# Designing a nanobody against an endonuclease domain-containing protein

Target, an endonuclease domain-containing protein: MDRVSFARQLRKSQSDAETIFWQKIRSRRFCRLKFKRQVPIDKYIADFVCEHEKLIIELDGHQHNENIAYDDARTEIMQRYDYRIWRIRNEDIYDDVDQVLYDMKQFLGQK

Starting nanobody (numbered sequentially along the chain): DVQLVESGGGLVQPGGSLRLSCAASESISSFDNLAWYRQGPGEQRELVAVITDGDKTSYADSVKGRFTISRDNAKNMVYLLMSNLRPEDTAVYYCNRLWSGPWGQGTQVTVSS

Modelled complex:
């Protein structure tokens, strides 16, 4: 399998929560903001990024544990690049993705 | 897991100030995304302020410039300083991790002349 085919396969294997969330925000569907997914930033691959808002959104599974070195590097990247990092639990997406979007809208300058 | 208990609400006149407190049952860290929410009568609960990694803060447009979220990790406390209060700020205020349930009882803020 070449690298292009492998990358496509990885995108197809995105979690159900990532798929649900992406369908709501892709193609400027949410507040006409441009989101990109699976964005490399230094050592990280961020789940979703909106450059206009300097916002990284990371979806978090129920089994996720982070070590201190990873969290320190993430904090340094946020400080260096002035990104906000918002974590959304997968359960929050499954329970009510529209409520998550409603809350986000309050912060992103929507009247 | 972590229980967060809100306090400091009350009746205040328009233009007034109030400081809400939130006590956590466990240690909170700089990596926790902590938030204040509010729910007015007959309205959906809405997110009003967030504090994230590196003490970066974000605010809903309706409260930007008037509310300040802060935390004291050594005391396991989260705060919301509310200034220049308006009648539309009347709500039950809740503290929680960002997008987490379950919810506590909240603390009532009433802004009335």
């Amino acid at each position: 399998m070449d690298r292009v085919s492998f990358a496509r396969q990885l995108r197809k294997s995105q979690s159900d929560a990532e798929t649900i969330f992406w369908q709501k925000i892709r193609s400027r569907r949410f507040c006409r903001l441009k989101f990109k997914r699976q964005v490399p930033i230094d050592k990280y691959i961020a789940d979703f990024v909106c450059e206009h808002e300097k916002l990284i959104i990371e979806l978090d599974g129920h089994q996720h544990n982070e070590n201190i070195a990873y969290d320190d590097a993430r904090t340094e990247i946020m400080q260096r690049y002035d990104y906000r990092i918002w974590r959304i639990r997968n359960e929050d997406i499954y329970d009510d993705v529209d409520q998550v979007l409603y809350d986000m809208k309050q912060f992103l300058g929507q009247k | 897991d972590v229980q967060l208990v809100e306090s400091g609400g009350g009746l205040v006149q328009p233009g007034g100030s109030l400081r809400l407190s939130c006590a956590a049952s466990e240690s909170i860290s700089s990596f926790d995304n902590l938030a204040w929410y509010r729910q007015g009568p007959g309205e959906q609960r809405e997110l009003v302020a967030v504090i994230t990694d590196g003490d970066k803060t974000s605010y809903a447009d309706s409260v930007k410039g008037r509310f300040t979220i802060s935390r004291d990790n050594a005391k396991n406390m989260v705060y919301l300083l509310m200034s220049n209060l308006r009648p539309e700020d009347t709500a039950v205020y809740y503290c929680n991790r960002l997008w987490s349930g379950p919810w506590g009882q909240g603390t009532q803020v009433t802004v009335s002349s």

All structures and outcomes here are computed predictions, with no measurement of binding behind them.

## CDR2 and the target's strand

Q: What does the nanobody mutation S58D do in CDR2?

A: Predicted binding is improved, and this candidate becomes the current lead. The starting design cannot be placed reliably on the target. D58 now forms a salt bridge with the target's R84, hydrogen-bonds to W86 and lies against F107. Pairing an acid with that arginine plausibly helps fix the nanobody's orientation.

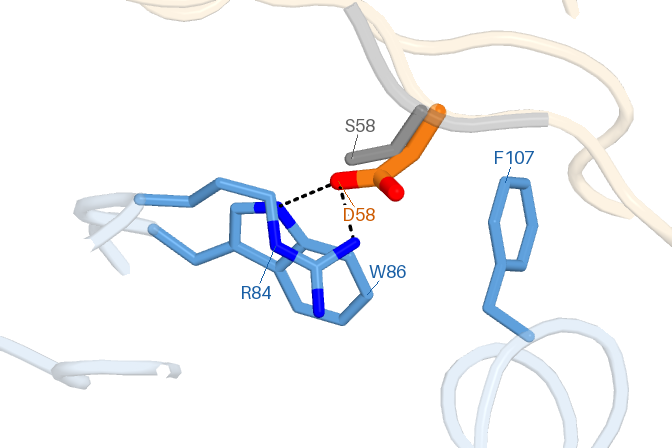
S58D is shown with the old side chain in gray, the new one in orange and target residues R84, W86 and F107 in blue. Dashes in these pictures mark polar contacts in a single prediction; only those that persist from model to model count as bonds in the text.

Q: How do the CDR2 mutations V50P, D53S and D58E fare together?

A: The calculation disfavors them, so the current lead stays. There, V50 touches the target's F107, D53 pairs with target R74 and touches M78, and D58 pairs with target R84. The candidate has no dependable binding geometry, and the blame cannot be assigned to one mutation.

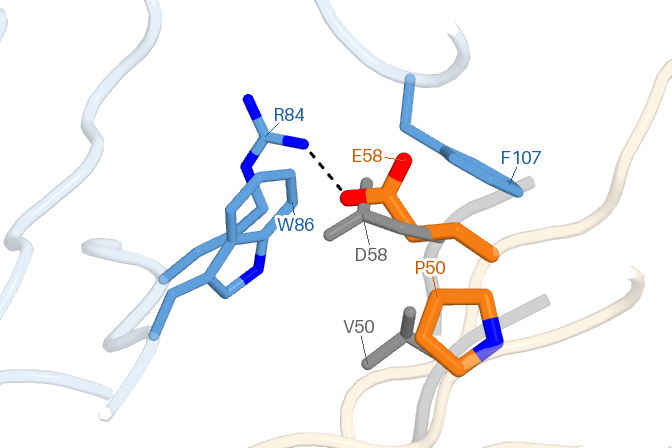
D58E and V50P are shown with target R84, W86 and F107.

## CDR3 and the target's C-terminal helix

Q: What follows from W99S in CDR3?

A: Predicted binding is essentially unchanged, and the candidate is not adopted. The tryptophan covers a broad target patch including W86, I88, V100 and M104, and hydrogen-bonds to D103. Serine only grazes target R89 and D92. New contacts may compensate: the nanobody's L47 and V50 reach target W86, and its S100 gains a backbone hydrogen bond to target D92.

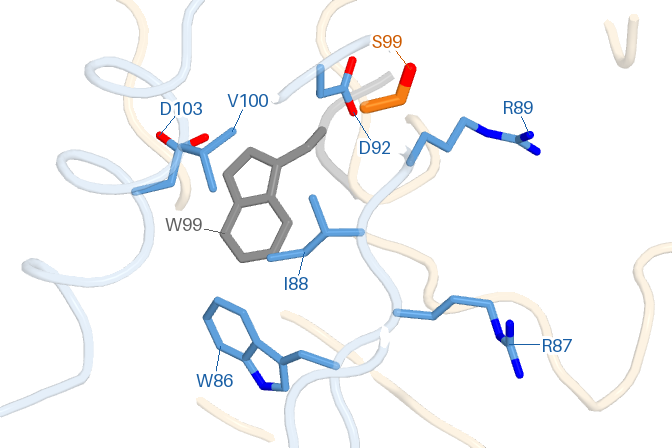
W99S is shown with target W86, I88, R89, D92, V100 and D103.

Q: What if W99S comes with Y59I in CDR2 and G101R in CDR3?

A: This combination is favored, and all three mutations enter the current lead. S99 retains the tryptophan's contact with target V100 and its hydrogen bond to D103. I59, like the tyrosine, only brushes target F107, while R101 extends the glycine's faint contact with target R89 to D92, D96 and Q99.

Elsewhere, nanobody N33 gains contact with target W86 and R87, and Y37 hydrogen-bonds to target D103. Nanobody Q44 loses its bond to target Q99, and D58 its packing against target W86. Since W99S alone is neutral, the gain seems to need at least one companion mutation, but their contributions cannot be separated.

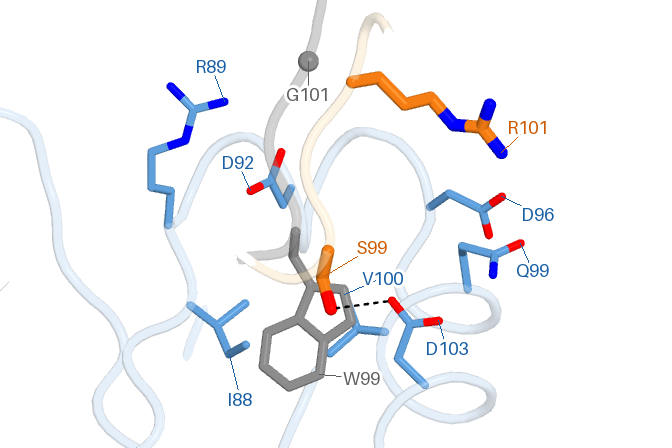
W99S and G101R are shown with target R89, D92, D96, Q99, V100 and D103.

## CDR1, CDR2 and the helix around target T75

Q: What is the effect of enlarging a CDR1 ring with F31W?

A: Predicted binding is reduced, so F31 stays. Phenylalanine rests against the target's D71, R74 and R87 and makes a backbone hydrogen bond to R87. Tryptophan keeps only R74, and nanobody D58 also loses its hydrogen bond to target W86. The larger ring probably fits this site less well.

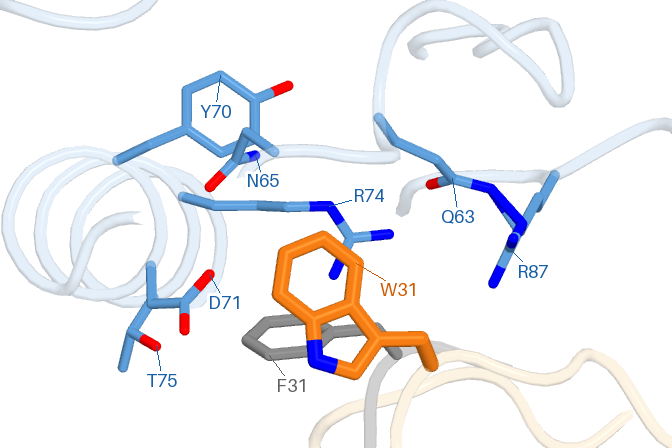
F31W is shown with target D71, R74, T75 and R87.

Q: How does K56R in CDR2 compare with the current lead?

A: It is favored by the calculation and carried forward. Lysine touches target M78 and forms a salt bridge with D82, whereas arginine lies against target Q79. Nanobody D53 trades its salt bridge with target R74 for a hydrogen bond and packing with T75, and V50 gains contact with target W86. With charge conserved, the benefit may come from this rearrangement.

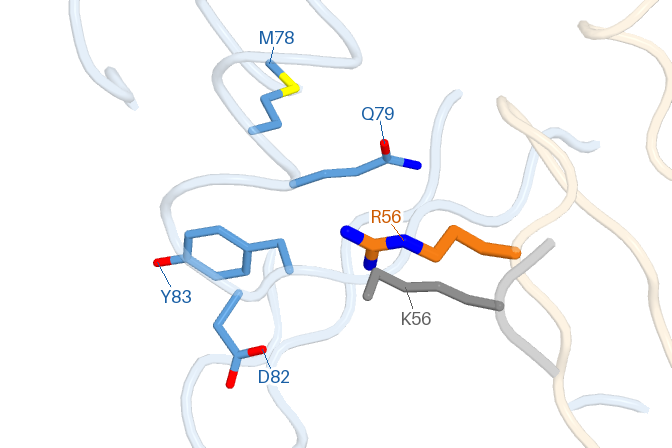
K56R is shown with target M78, Q79, D82 and Y83.

## The loops around target W86 and R87

Q: What happens when L98V shortens a CDR3 side chain?

A: The candidate is disfavored and set aside. Leucine spans the target's W86 and I88, but valine reaches only W86. Nanobody F31 and N33 also lose contact with target D72 and R87, respectively, although D53 regains its salt bridge with target R74. Valine appears too short to cover this hydrophobic patch.

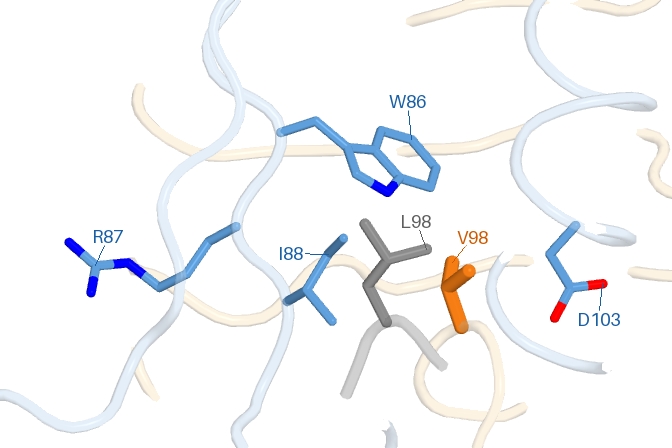
L98V is shown with target W86, R87, I88 and D103.

Q: In CDR2, what does D53F do?

A: It reduces predicted binding, and aspartate is retained. D53 forms a salt bridge with the target's R87, a hydrogen bond to T75 and a backbone hydrogen bond to Q79. Phenylalanine simply leans on target D72 and T75, which apparently does not make up for those polar interactions.

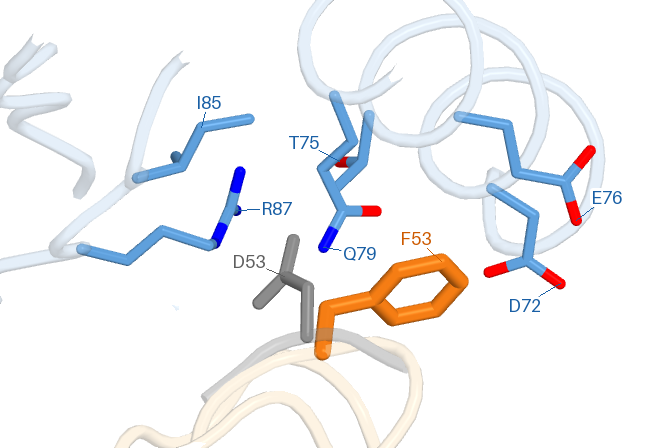
D53F is shown with target D72, T75, Q79 and R87.

Q: How does an aromatic ring in CDR3, L98F, fare?

A: Predicted binding is greatly reduced, so L98 stays. Phenylalanine keeps target W86 but exchanges I88 for D103 and M104. Nanobody V50 leaves target W86, and hydrogen bonds are lost from nanobody L47 to target Q106 and from D53 to target T75. The added bulk seems to disturb the wider interface.

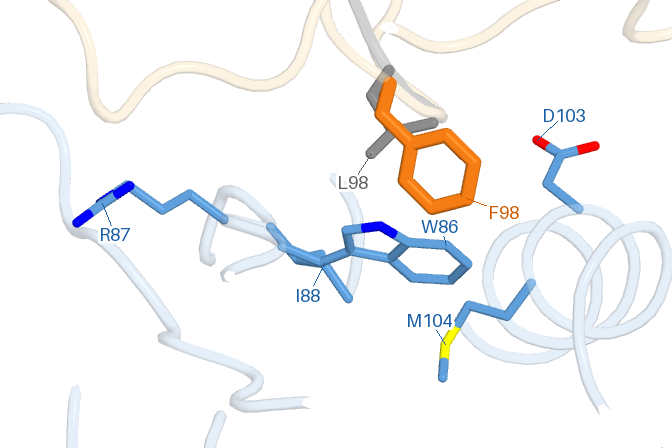
L98F is shown with target W86, I88, D103 and M104.

Q: What about removing that side chain with L98G?

A: The calculation strongly disfavors this candidate, which is dropped. Without leucine against target W86 and I88, no reliable arrangement of the complex emerges. Together with valine and phenylalanine, this suggests that the site suits a hydrophobic group of about leucine's size and shape.

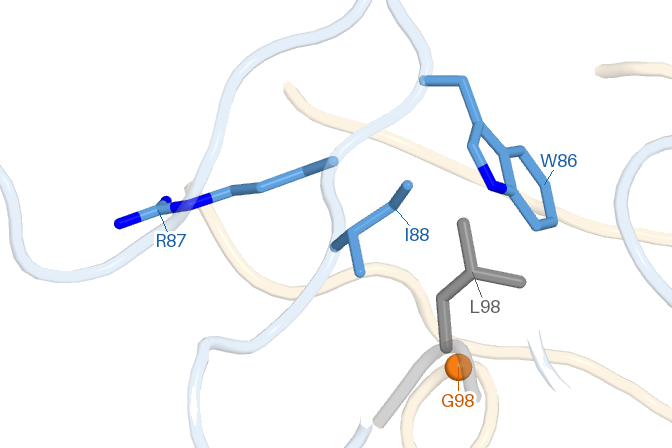
L98G is shown with target W86, R87 and I88.

Q: What comes of changing acid to amide with D53N in CDR2?

A: Predicted binding is sharply reduced, and the current lead stands. Asparagine touches target Q79 and I85 and bonds to the I85 backbone, but lacks aspartate's links to T75 and R87. Nanobody F31, N33 and V50 also lose target contacts. Because the two side chains are similar in size, the altered charge and hydrogen bonding are likely causes.

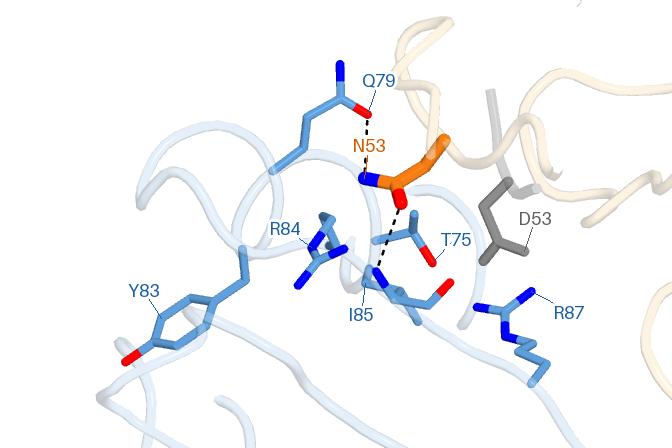
D53N is shown with target T75, Q79, I85 and R87.

Q: How does the calculation respond to F31G in CDR1?

A: The mutation is disfavored and not kept. In the current lead, F31 sits against target D71, D72 and R87, while glycine offers only a backbone hydrogen bond to R87. With tryptophan also disfavored, phenylalanine seems to supply useful packing without excess bulk.

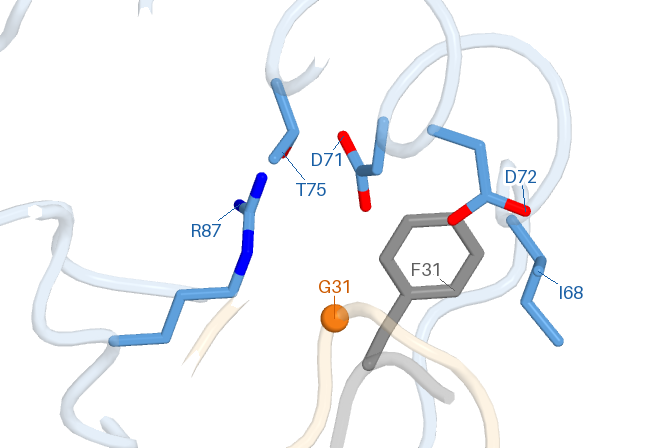
F31G is shown with target I68, D71, D72 and R87.

Q: What does N33T change in CDR1?

A: Predicted binding is about the same, so N33 remains. Both side chains lie against target R87 and hydrogen-bond to its backbone, which may explain the tolerance. Elsewhere, nanobody T52 gains contact with target I85 and F31 a backbone bond to target R87, while L98 loses target I88.

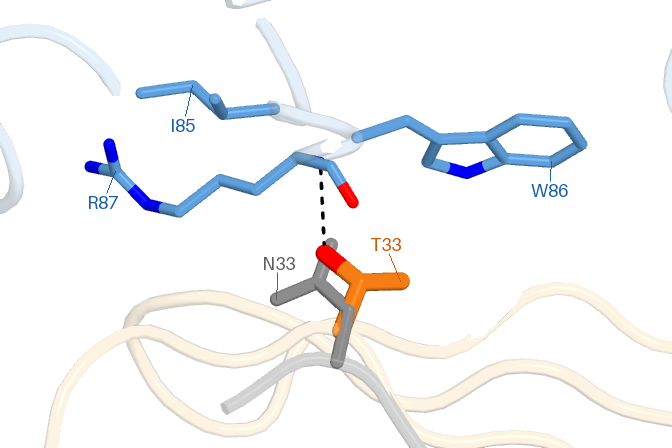
N33T is shown with target I85, W86 and R87.

Q: What is the result of lengthening a CDR2 acid with D53E?

A: Predicted binding is reduced, and D53 stays. Glutamate preserves the salt bridge with target R87 and the hydrogen bond to T75, and adds contact with I85. However, the backbone hydrogen bond to target Q79 disappears, suggesting that length matters as well as charge.

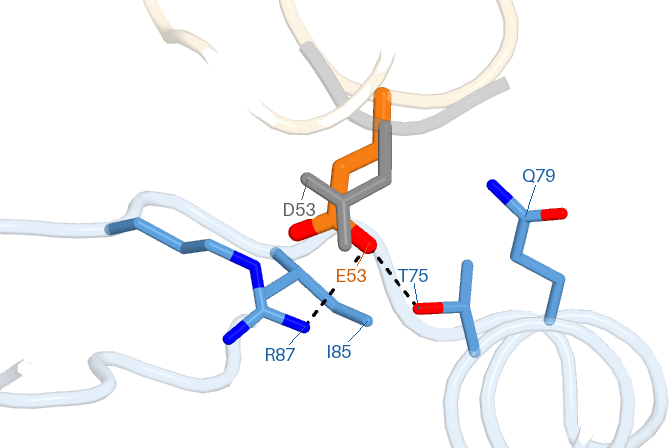
D53E is shown with target T75, Q79, I85 and R87.

Q: How does D53T fare at the same position?

A: It is strongly disfavored and discarded. Threonine keeps contact with target T75 and the backbone bond to Q79, but loses the R87 salt bridge and T75 hydrogen bond. Nanobody N33, V50 and L98 also lose packing against the target's strand. Lost charge probably contributes, though the contacts do not clearly explain why phenylalanine, also neutral, costs less.

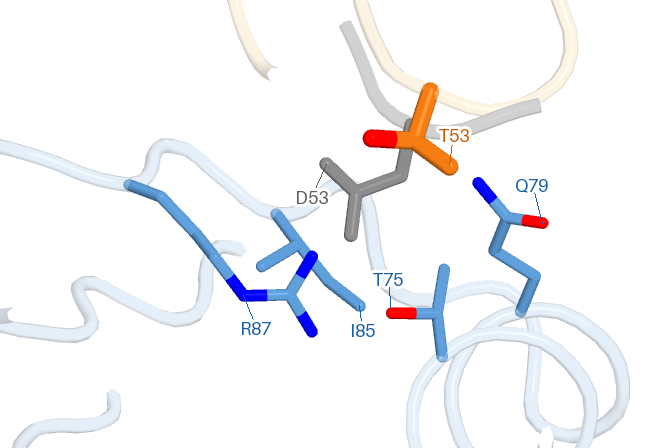
D53T is shown with target T75, Q79, I85 and R87.

Q: What happens when N33D places an acid in CDR1?

A: Predicted binding falls steeply, so N33 is kept. Asparagine hydrogen-bonds to the backbone of target R87, whereas the aspartate candidate cannot be positioned with confidence. Asparagine and threonine can both donate a side-chain hydrogen bond and aspartate normally cannot, so this site may need a donor.

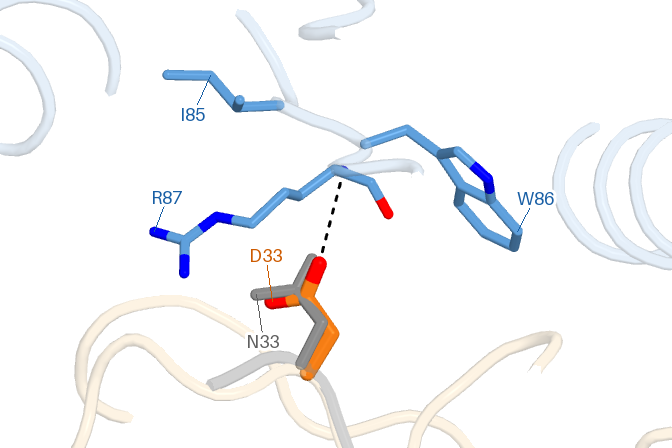
N33D is shown with target I85, W86 and R87.

## CDR2, CDR1 and the surface near target D72

Q: What is the combined effect of D53R, R56E and I59G in CDR2?

A: The calculation heavily disfavors the set, and none is adopted. R53 touches target I68 and pairs with D72, replacing aspartate's links to T75, Q79 and R87. E56 only skims target Q79, where arginine rests firmly, and position 59 remains marginal to target F107. Nanobody F31 and N33 lose packing, while S30 and D32 gain some. The other mutations at position 53 make D53R a suspect, but its effect is not isolated.

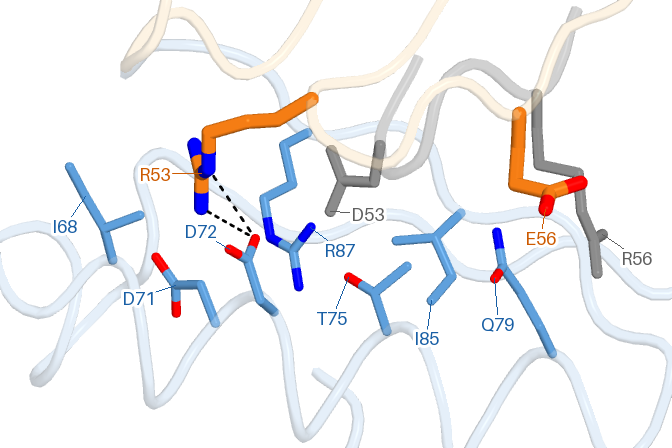
D53R and R56E are shown with target I68, D72, T75, Q79 and R87.

Q: What does S30R do in CDR1?

A: Predicted binding is improved, and R30 joins the current lead. Serine hardly reaches target D72, whereas arginine forms a salt bridge with it. Neighboring nanobody F31 also gains contact with target I68. A long, positive side chain appears well suited to this acidic spot on the helix.

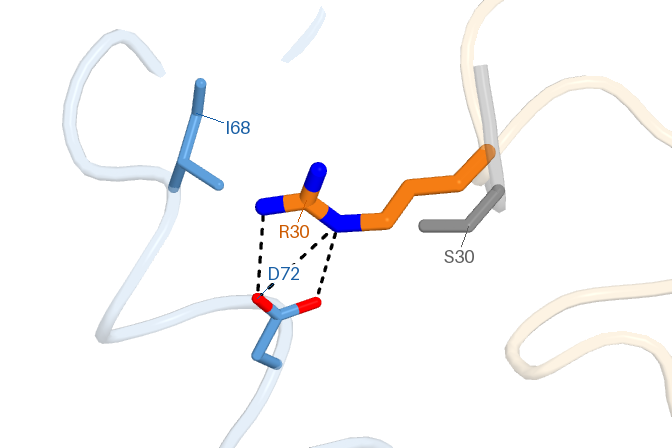
S30R is shown with target I68 and D72.

## The interface as a whole

The best design overall carries S30R, K56R, S58D, Y59I, W99S and G101R. Its predicted binding is greatly improved over the start, and its interface is modelled with moderate confidence.

Final nanobody: DVQLVESGGGLVQPGGSLRLSCAASESISRFDNLAWYRQGPGEQRELVAVITDGDRTDIADSVKGRFTISRDNAKNMVYLLMSNLRPEDTAVYYCNRLSSRPWGQGTQVTVSS

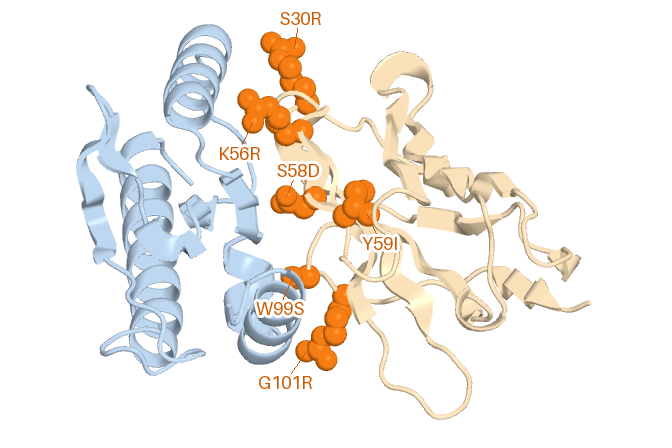
The final complex shows the target in pale blue, the nanobody in pale orange and the side chains that differ from the start as orange spheres.

Along the target's strand, the predictions favor aspartate at nanobody position 58 for target R84 and W86, leucine at 98 for target W86 and I88, and a neutral hydrogen-bond donor, asparagine or threonine, at 33 for the target's R87 backbone.

Along the adjacent helix, they favor arginine at nanobody position 30 for target D72, phenylalanine at 31 for packing, and arginine at 56 against target Q79. Aspartate at 53 links helix and strand through target T75, Q79 and R87. On the C-terminal helix, nanobody Y37 and S99 hydrogen-bond to target D103, while L47 and A60 cover target F107. Position 99 does not appear to need a large ring.

The predictions argue against glycine or tryptophan at nanobody position 31, aspartate at 33, a smaller or aromatic side chain at 98, and every tested replacement for D53, even glutamate.